Edits to a minibinder against a Bacillales integrase

The target is an integrase from Bacillales.

Target sequence: MEIIPVTFSHSINEFRNHLIEQNRSMNTIKSYVQDLLFLENWLFSRYSDPIMVEAITKTDIKDFESEIKINSFLSPATINRRLVSIKKWSDYLFESKYSPVNLGREISVMKVQKQNTIRWLTRQEVGRLLHAVQLTKHKNFQKGLLHETLIILLVNLGLRIEEACSLTKNSISFRNNLVNVLGKGSKHRVVPLTEKTKAHILLWLENREKDSDYILVSSKSSQLSTRAAQHILKKYSTQIGIEITPHSLRHTYCKQLADSGVGLQSIADLAGHSSMDTTRIYVTPSIKELQNALKKTEF

Starting binder sequence: SELERRMKALQDEMEDLMFRLLMLPLQLEIVEKERDELKENGEDASEQEAEMVEIRAKMEVLEEQMAEVEAQMEAVLQAMWRQQ

All structures and all changes in binding described here are computational predictions, and none has been checked by experiment.

Design 1 changes the binder's methionine 18 to isoleucine, phenylalanine 19 to methionine, methionine 66 to leucine and leucine 77 to phenylalanine. It ranks far worse than the parent sequence and cannot be placed reliably on the target. In the parent, Met18 and Phe19 of helix 1 lie against target residues including Ile118 and His273, while Met66 and Leu77 of helix 2 meet target Ile118 and Phe38, respectively. All stay hydrophobic, so shape probably matters.

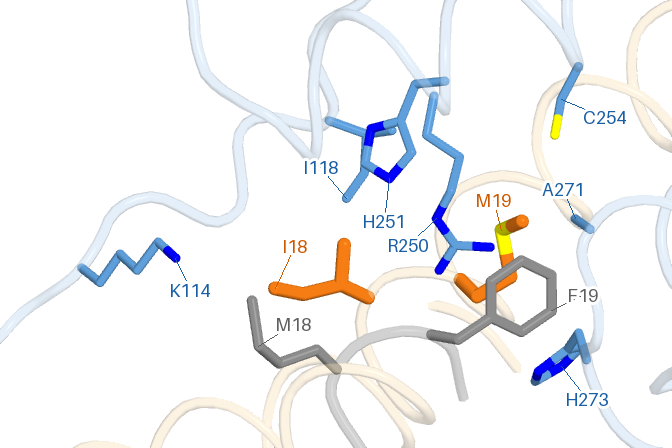
Phenylalanine 19 to methionine and methionine 18 to isoleucine near target Ile118, His251 and His273, with old side chains gray, new ones orange and target residues blue. Here and below, any dashes link polar atoms that lie close in one sampled model; the discussion ignores those that don't recur across predictions.

Design 2 changes aspartate 12 to glutamate, glutamate 15 to isoleucine, phenylalanine 19 to glutamate and glutamate 74 to phenylalanine. It scores far below the parent sequence, and its position is uncertain. The edits remove the salt bridges from Glu15 to target Arg160 and Arg250 and from Glu74 to target Arg82. They also put a charge where Phe19 meets target Ala268 and Ala271, and any of these changes could be costly.

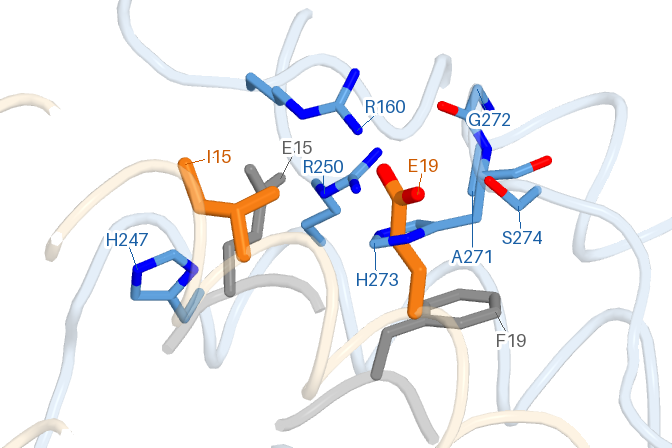
Glutamate 15 to isoleucine and phenylalanine 19 to glutamate, overlaid on the earlier pose near target Arg160, Arg250 and His273.

In design 3, methionine 7 goes to tyrosine, glutamate 63 to threonine and glutamate 74 to methionine. The modelled interface improves greatly, and this becomes the parent sequence. Position 7 trades contact with target Phe73 for a hydrogen bond to Asn71, while position 63 still only grazes target Thr117. Met74 gives up the salt bridge but rests against target Phe38, Leu74, Thr78 and Arg82, a partly nonpolar patch that may suit it. No edit can be credited individually.

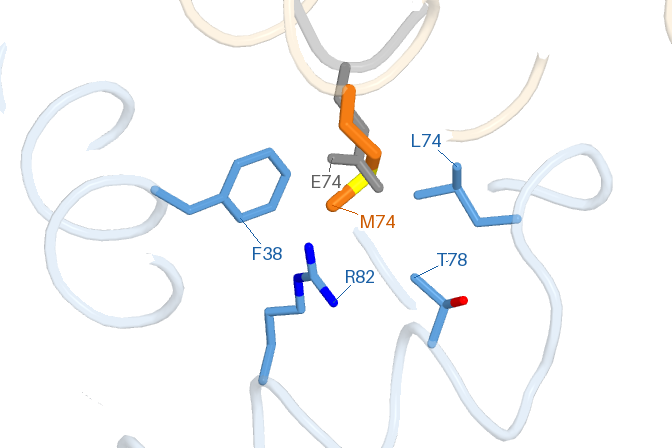
Glutamate 74 to methionine, with target Phe38, Leu74, Thr78 and Arg82.

Design 4 changes lysine 8 to aspartate, methionine 23 to leucine, leucine 26 to arginine and glutamate 34 to methionine. It ranks far worse and adopts a different pose. Asp8 sits near the like-charged target Glu162, Leu23 loses target Ile267 and Met276, and the salt bridge from position 34 to target Arg280 disappears. Arg26 leaves target Lys255, Ala258 and Leu264, a site that probably disfavors positive charge.

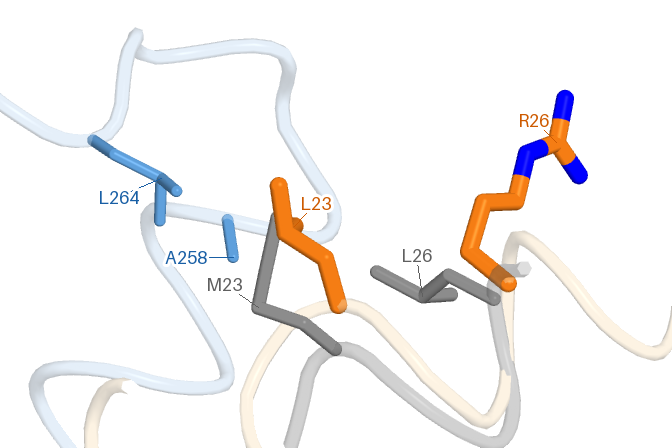
Methionine 23 to leucine and leucine 26 to arginine near target Ala258 and Leu264, with the old binder overlaid on the new pose.

Design 5 changes phenylalanine 19 to tyrosine, glutamate 34 to aspartate and glutamine 78 to methionine. It scores far below the parent sequence, with no dependable placement. The added hydroxyl may fit poorly beside target Ala268 and Ala271, the shorter acid may not reach target Arg280, and methionine cannot replace glutamine's hydrogen bond to target Asn41.

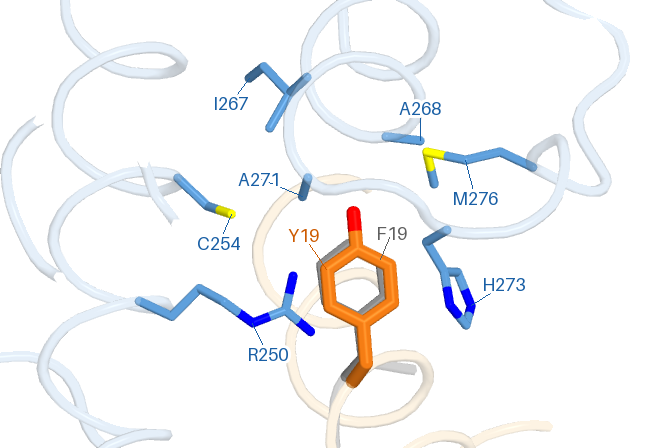
Phenylalanine 19 to tyrosine, with target Ala268, Ala271, His273 and Met276.

Design 6, glutamate 51 to tyrosine, ranks about level with the parent sequence and is not kept. A salt bridge from helix 2 to target Arg280 gives way to light contact with that loop, suggesting that this charge pair is dispensable.

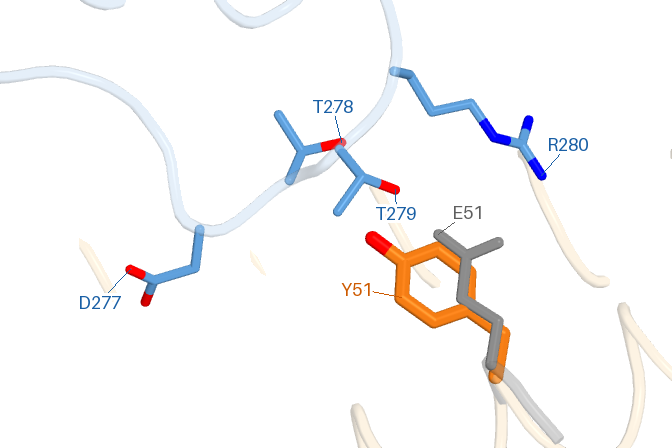
Glutamate 51 to tyrosine, with target Asp277, Thr278, Thr279 and Arg280.

With glutamine 78 to tyrosine in design 7, the modelled interface deteriorates sharply. Gln78 lies against target Phe38 and hydrogen bonds to Asn41, whereas Tyr78 meets target Lys30, Val33 and Gln34 in a shifted pose. Binder Gln11 and Met14 also lose target Phe73. The ring seems too bulky for the original site.

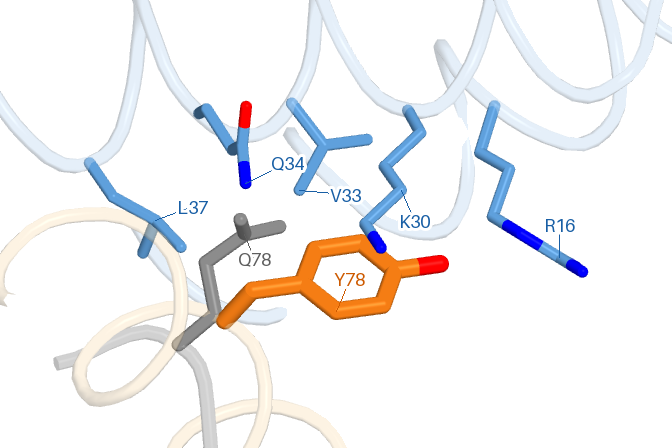
Glutamine 78 to tyrosine near target Lys30, Val33 and Gln34, with the old binder overlaid on the new pose.

Design 8, tyrosine 7 to histidine, scores about the same as the parent sequence, which is retained. His7 loses the hydrogen bond to target Asn71 and finds no lasting partner, so that bond appears to contribute little.

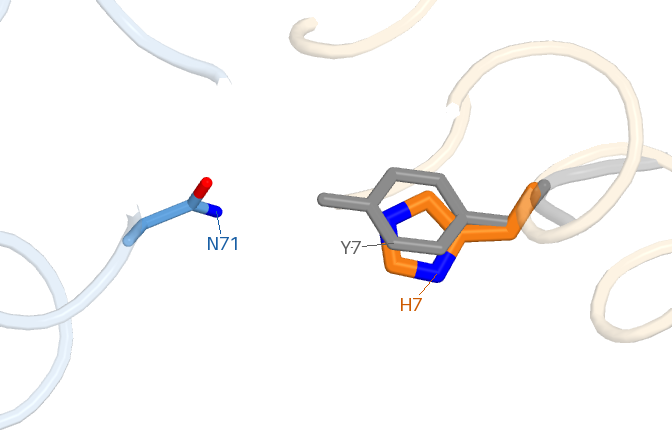
Tyrosine 7 to histidine, with target Asn71.

Design 9 changes methionine 14 to aspartate, glutamate 15 to phenylalanine, leucine 62 to isoleucine and arginine 82 to alanine. It ranks far worse, and its binding mode is unresolved. Phe15 cannot keep the salt bridges to target Arg160, Lys184 and Arg250, and Asp14 puts a charge where methionine meets target Phe73. Binder Arg82 also gives up the side chain touching target Phe44, so several causes are plausible.

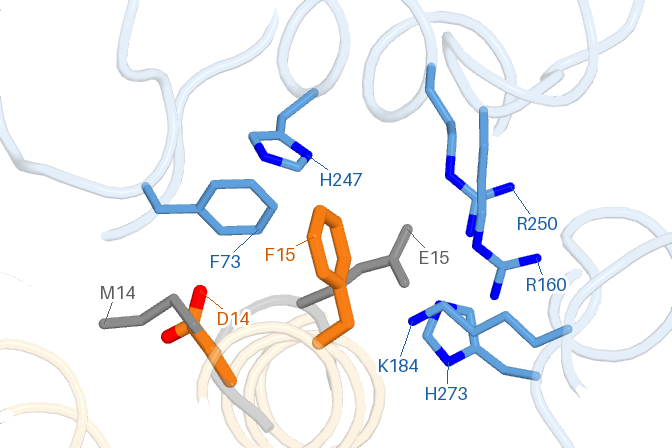
Glutamate 15 to phenylalanine and methionine 14 to aspartate, overlaid on the earlier pose near target Phe73, Arg160, Lys184 and Arg250.

Design 10, leucine 22 to phenylalanine, scores above the parent sequence and replaces it. This helix 1 residue keeps its contacts with target Ile118, Trp120, His251 and Cys254 and now reaches Lys255. The larger ring probably fills this partly aromatic pocket more completely.

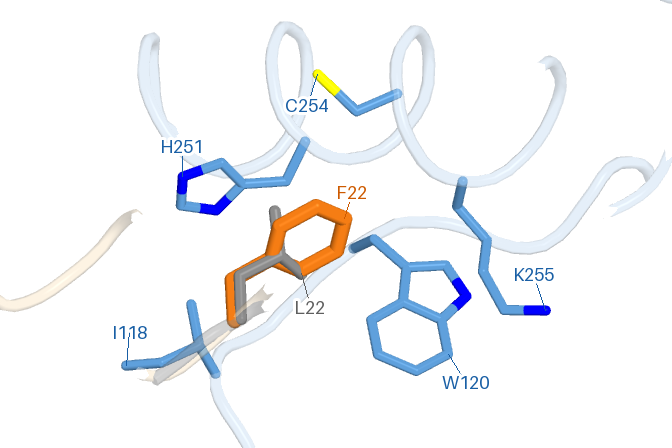
Leucine 22 to phenylalanine, with target Ile118, Trp120, His251, Cys254 and Lys255.

Design 11 changes lysine 58 to arginine, methionine 74 to glutamate and glutamine 78 to methionine. The modelled interface is essentially unchanged, and the parent sequence stays. Arg58 only brushes target Asp277, Glu74 restores the salt bridge to target Arg82, and Met78 stays against target Phe38 and Asn41 without the hydrogen bond. Unless the effects cancel, neither that bond nor methionine at 74 is essential.

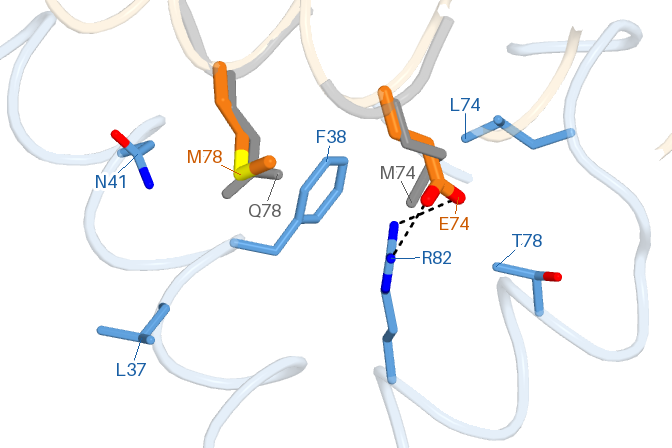
Methionine 74 to glutamate and glutamine 78 to methionine, with target Phe38, Asn41, Leu74 and Arg82.

In design 12, aspartate 12 goes to lysine, leucine 21 to glutamate, glutamine 27 to methionine and leucine 62 to arginine. The result ranks far worse. Lys12 brings a positive charge to target Lys184, Glu21 loses leucine's hydrophobic contact with target Ile118, and Met27 drops the hydrogen bonds to target Asp277 and Thr278. Arg62 finds no partner, and the edits' separate costs are unknown.

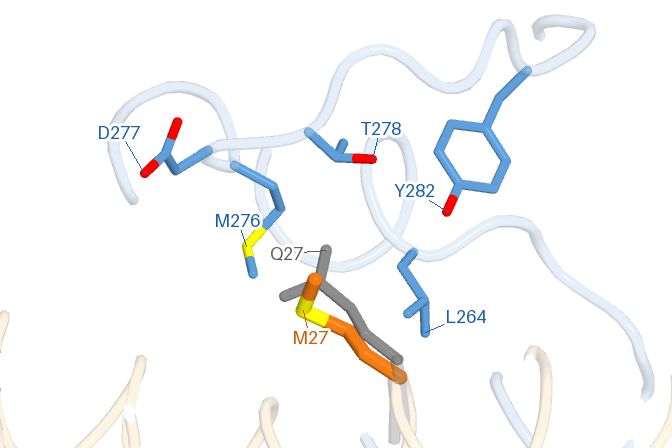
Glutamine 27 to methionine, with target Leu264, Met276, Asp277 and Thr278.

Design 13 changes glutamine 27 to glutamate, lysine 58 to arginine and glutamine 78 to phenylalanine. It scores far below the parent sequence. Glu27 still hydrogen bonds to target Thr278, and Arg58 bonds to the backbone of target Asp277. Phe78 touches target Leu37, Phe38 and Asn41, but binder Phe22 loses target Ile118 and binder Gln11 loses target Phe73. Given design 7, the ring at 78 is the likeliest cause.

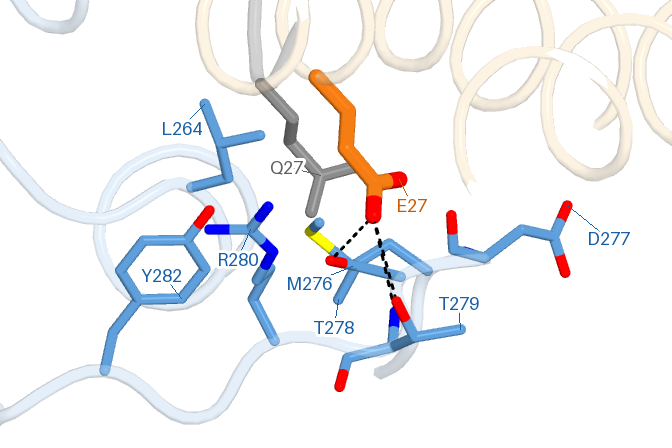
Glutamine 27 to glutamate, with target Leu264, Met276, Asp277 and Thr278.

Design 14, glutamate 70 to isoleucine, ranks far worse and yields no trustworthy complex. From helix 2, Glu70 hydrogen bonds to target Thr78 and to both the backbone and side chain of target Ser75. Isoleucine cannot make these bonds, which probably anchor the helix.

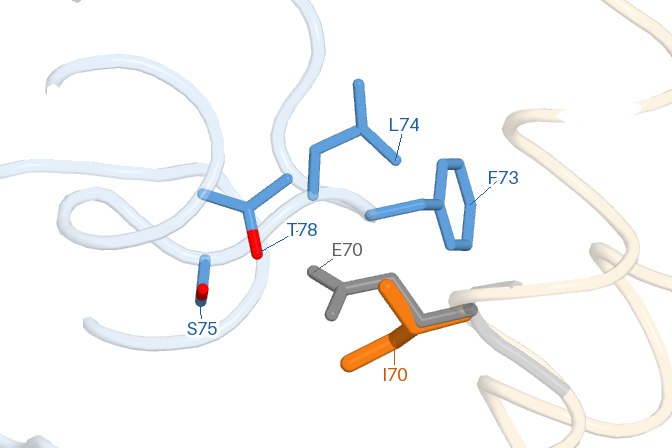
Glutamate 70 to isoleucine, overlaid on the earlier pose near target Leu74, Ser75 and Thr78.

Design 15 changes tyrosine 7 to asparagine, proline 25 to isoleucine, glutamate 51 to tyrosine and alanine 67 to proline. The modelled interface improves, giving a new parent sequence. Where Pro25 only grazes target Thr117, Ile25 nestles against target Ile118 and Trp120. Tyr51 swaps the salt bridge for a hydrogen bond to target Thr279, and Asn7 and Pro67 have no persistent partners. Added hydrophobic contact and removal of a proline from helix 1 may explain the gain, although Ile25 is not tested alone.

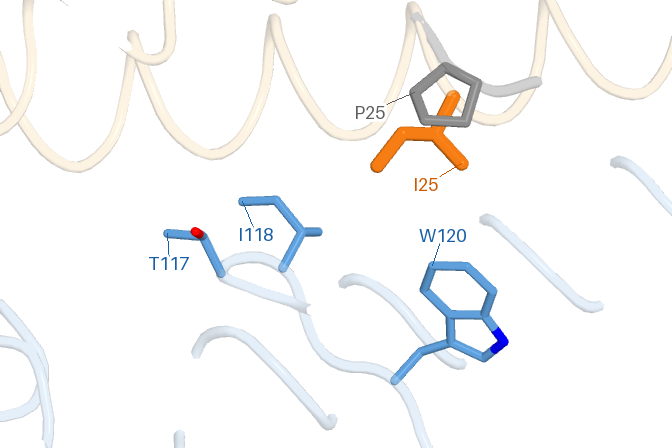
Proline 25 to isoleucine, with target Thr117, Ile118 and Trp120.

Design 16, glutamine 27 to glutamate, scores level with the parent sequence and is not carried forward. Glu27 stays against target Leu264 and adds hydrogen bonds to target Thr278 and Tyr282. The contacts do not explain the lack of gain.

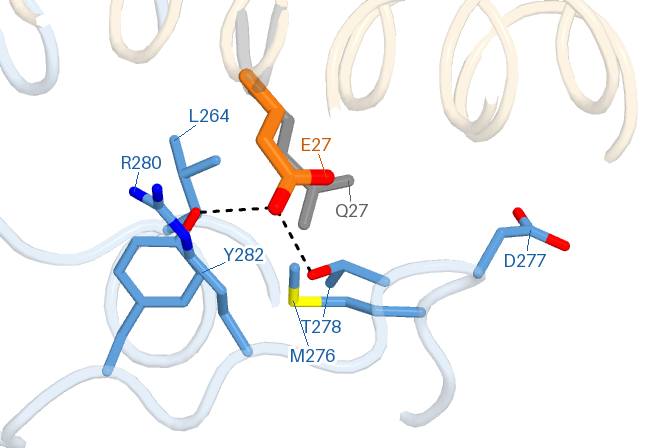
Glutamine 27 to glutamate, with target Leu264, Thr278 and Tyr282.

Design 17 changes lysine 8 to valine, glutamate 15 to tryptophan and phenylalanine 19 to glutamine. It ranks far worse, with no credible pose. Val8 cannot pair with target Glu162, Trp15 removes the acid facing target Arg160, Lys184 and Arg250, and Gln19 replaces the ring beside target Cys254, Ala271 and His273. The loss of charge pairing and nonpolar contact together may account for the result.

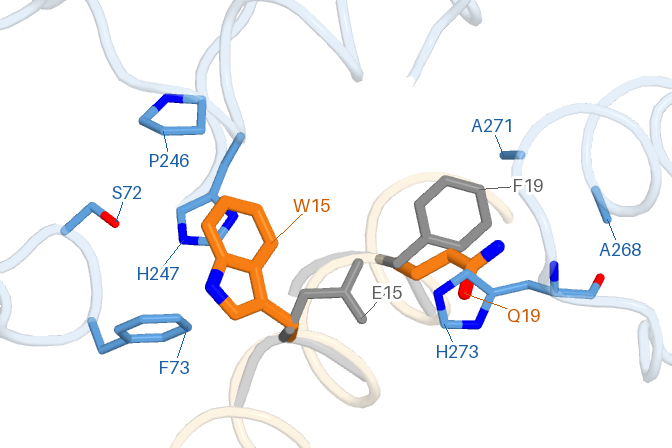
Phenylalanine 19 to glutamine and glutamate 15 to tryptophan, overlaid on the earlier pose near target His247, Ala271 and His273.

Design 15 is the best overall and ranks far better than the start, with a confidently predicted interface. It differs from the start at Asn7, Phe22, Ile25, Tyr51, Thr63, Pro67 and Met74.

Final binder sequence: SELERRNKALQDEMEDLMFRLFMLILQLEIVEKERDELKENGEDASEQEAYMVEIRAKMEVLTEQMPEVEAQMMAVLQAMWRQQ

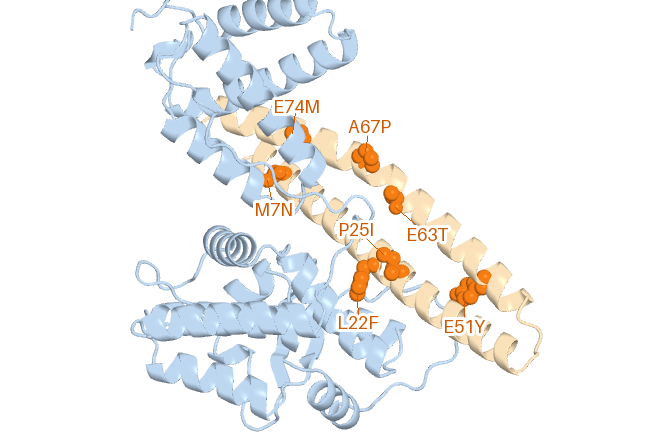
The final complex, with the target pale blue, the binder pale orange and side chains that differ from the start as orange spheres.

Against this target, the predictions favor a hydrophobic face on binder helix 1, with Phe22 and Ile25 at target Ile118 and Trp120, and Met23 and Leu26 at target Leu264. They also favor keeping Phe19, and Glu15 opposite the target's basic cluster, although these are only ever replaced alongside other edits. On helix 2, they favor Glu70 for hydrogen bonds to target Ser75 and Thr78, and a flexible glutamine or methionine at 78. Binder Trp81 lies against target Phe38, Trp42 and Phe64 but is never varied, while positions 7, 51 and 74 appear tolerant. The predictions argue against an aromatic ring at 78, a nonpolar replacement for Glu70 and, less directly, new charges on the hydrophobic face of helix 1.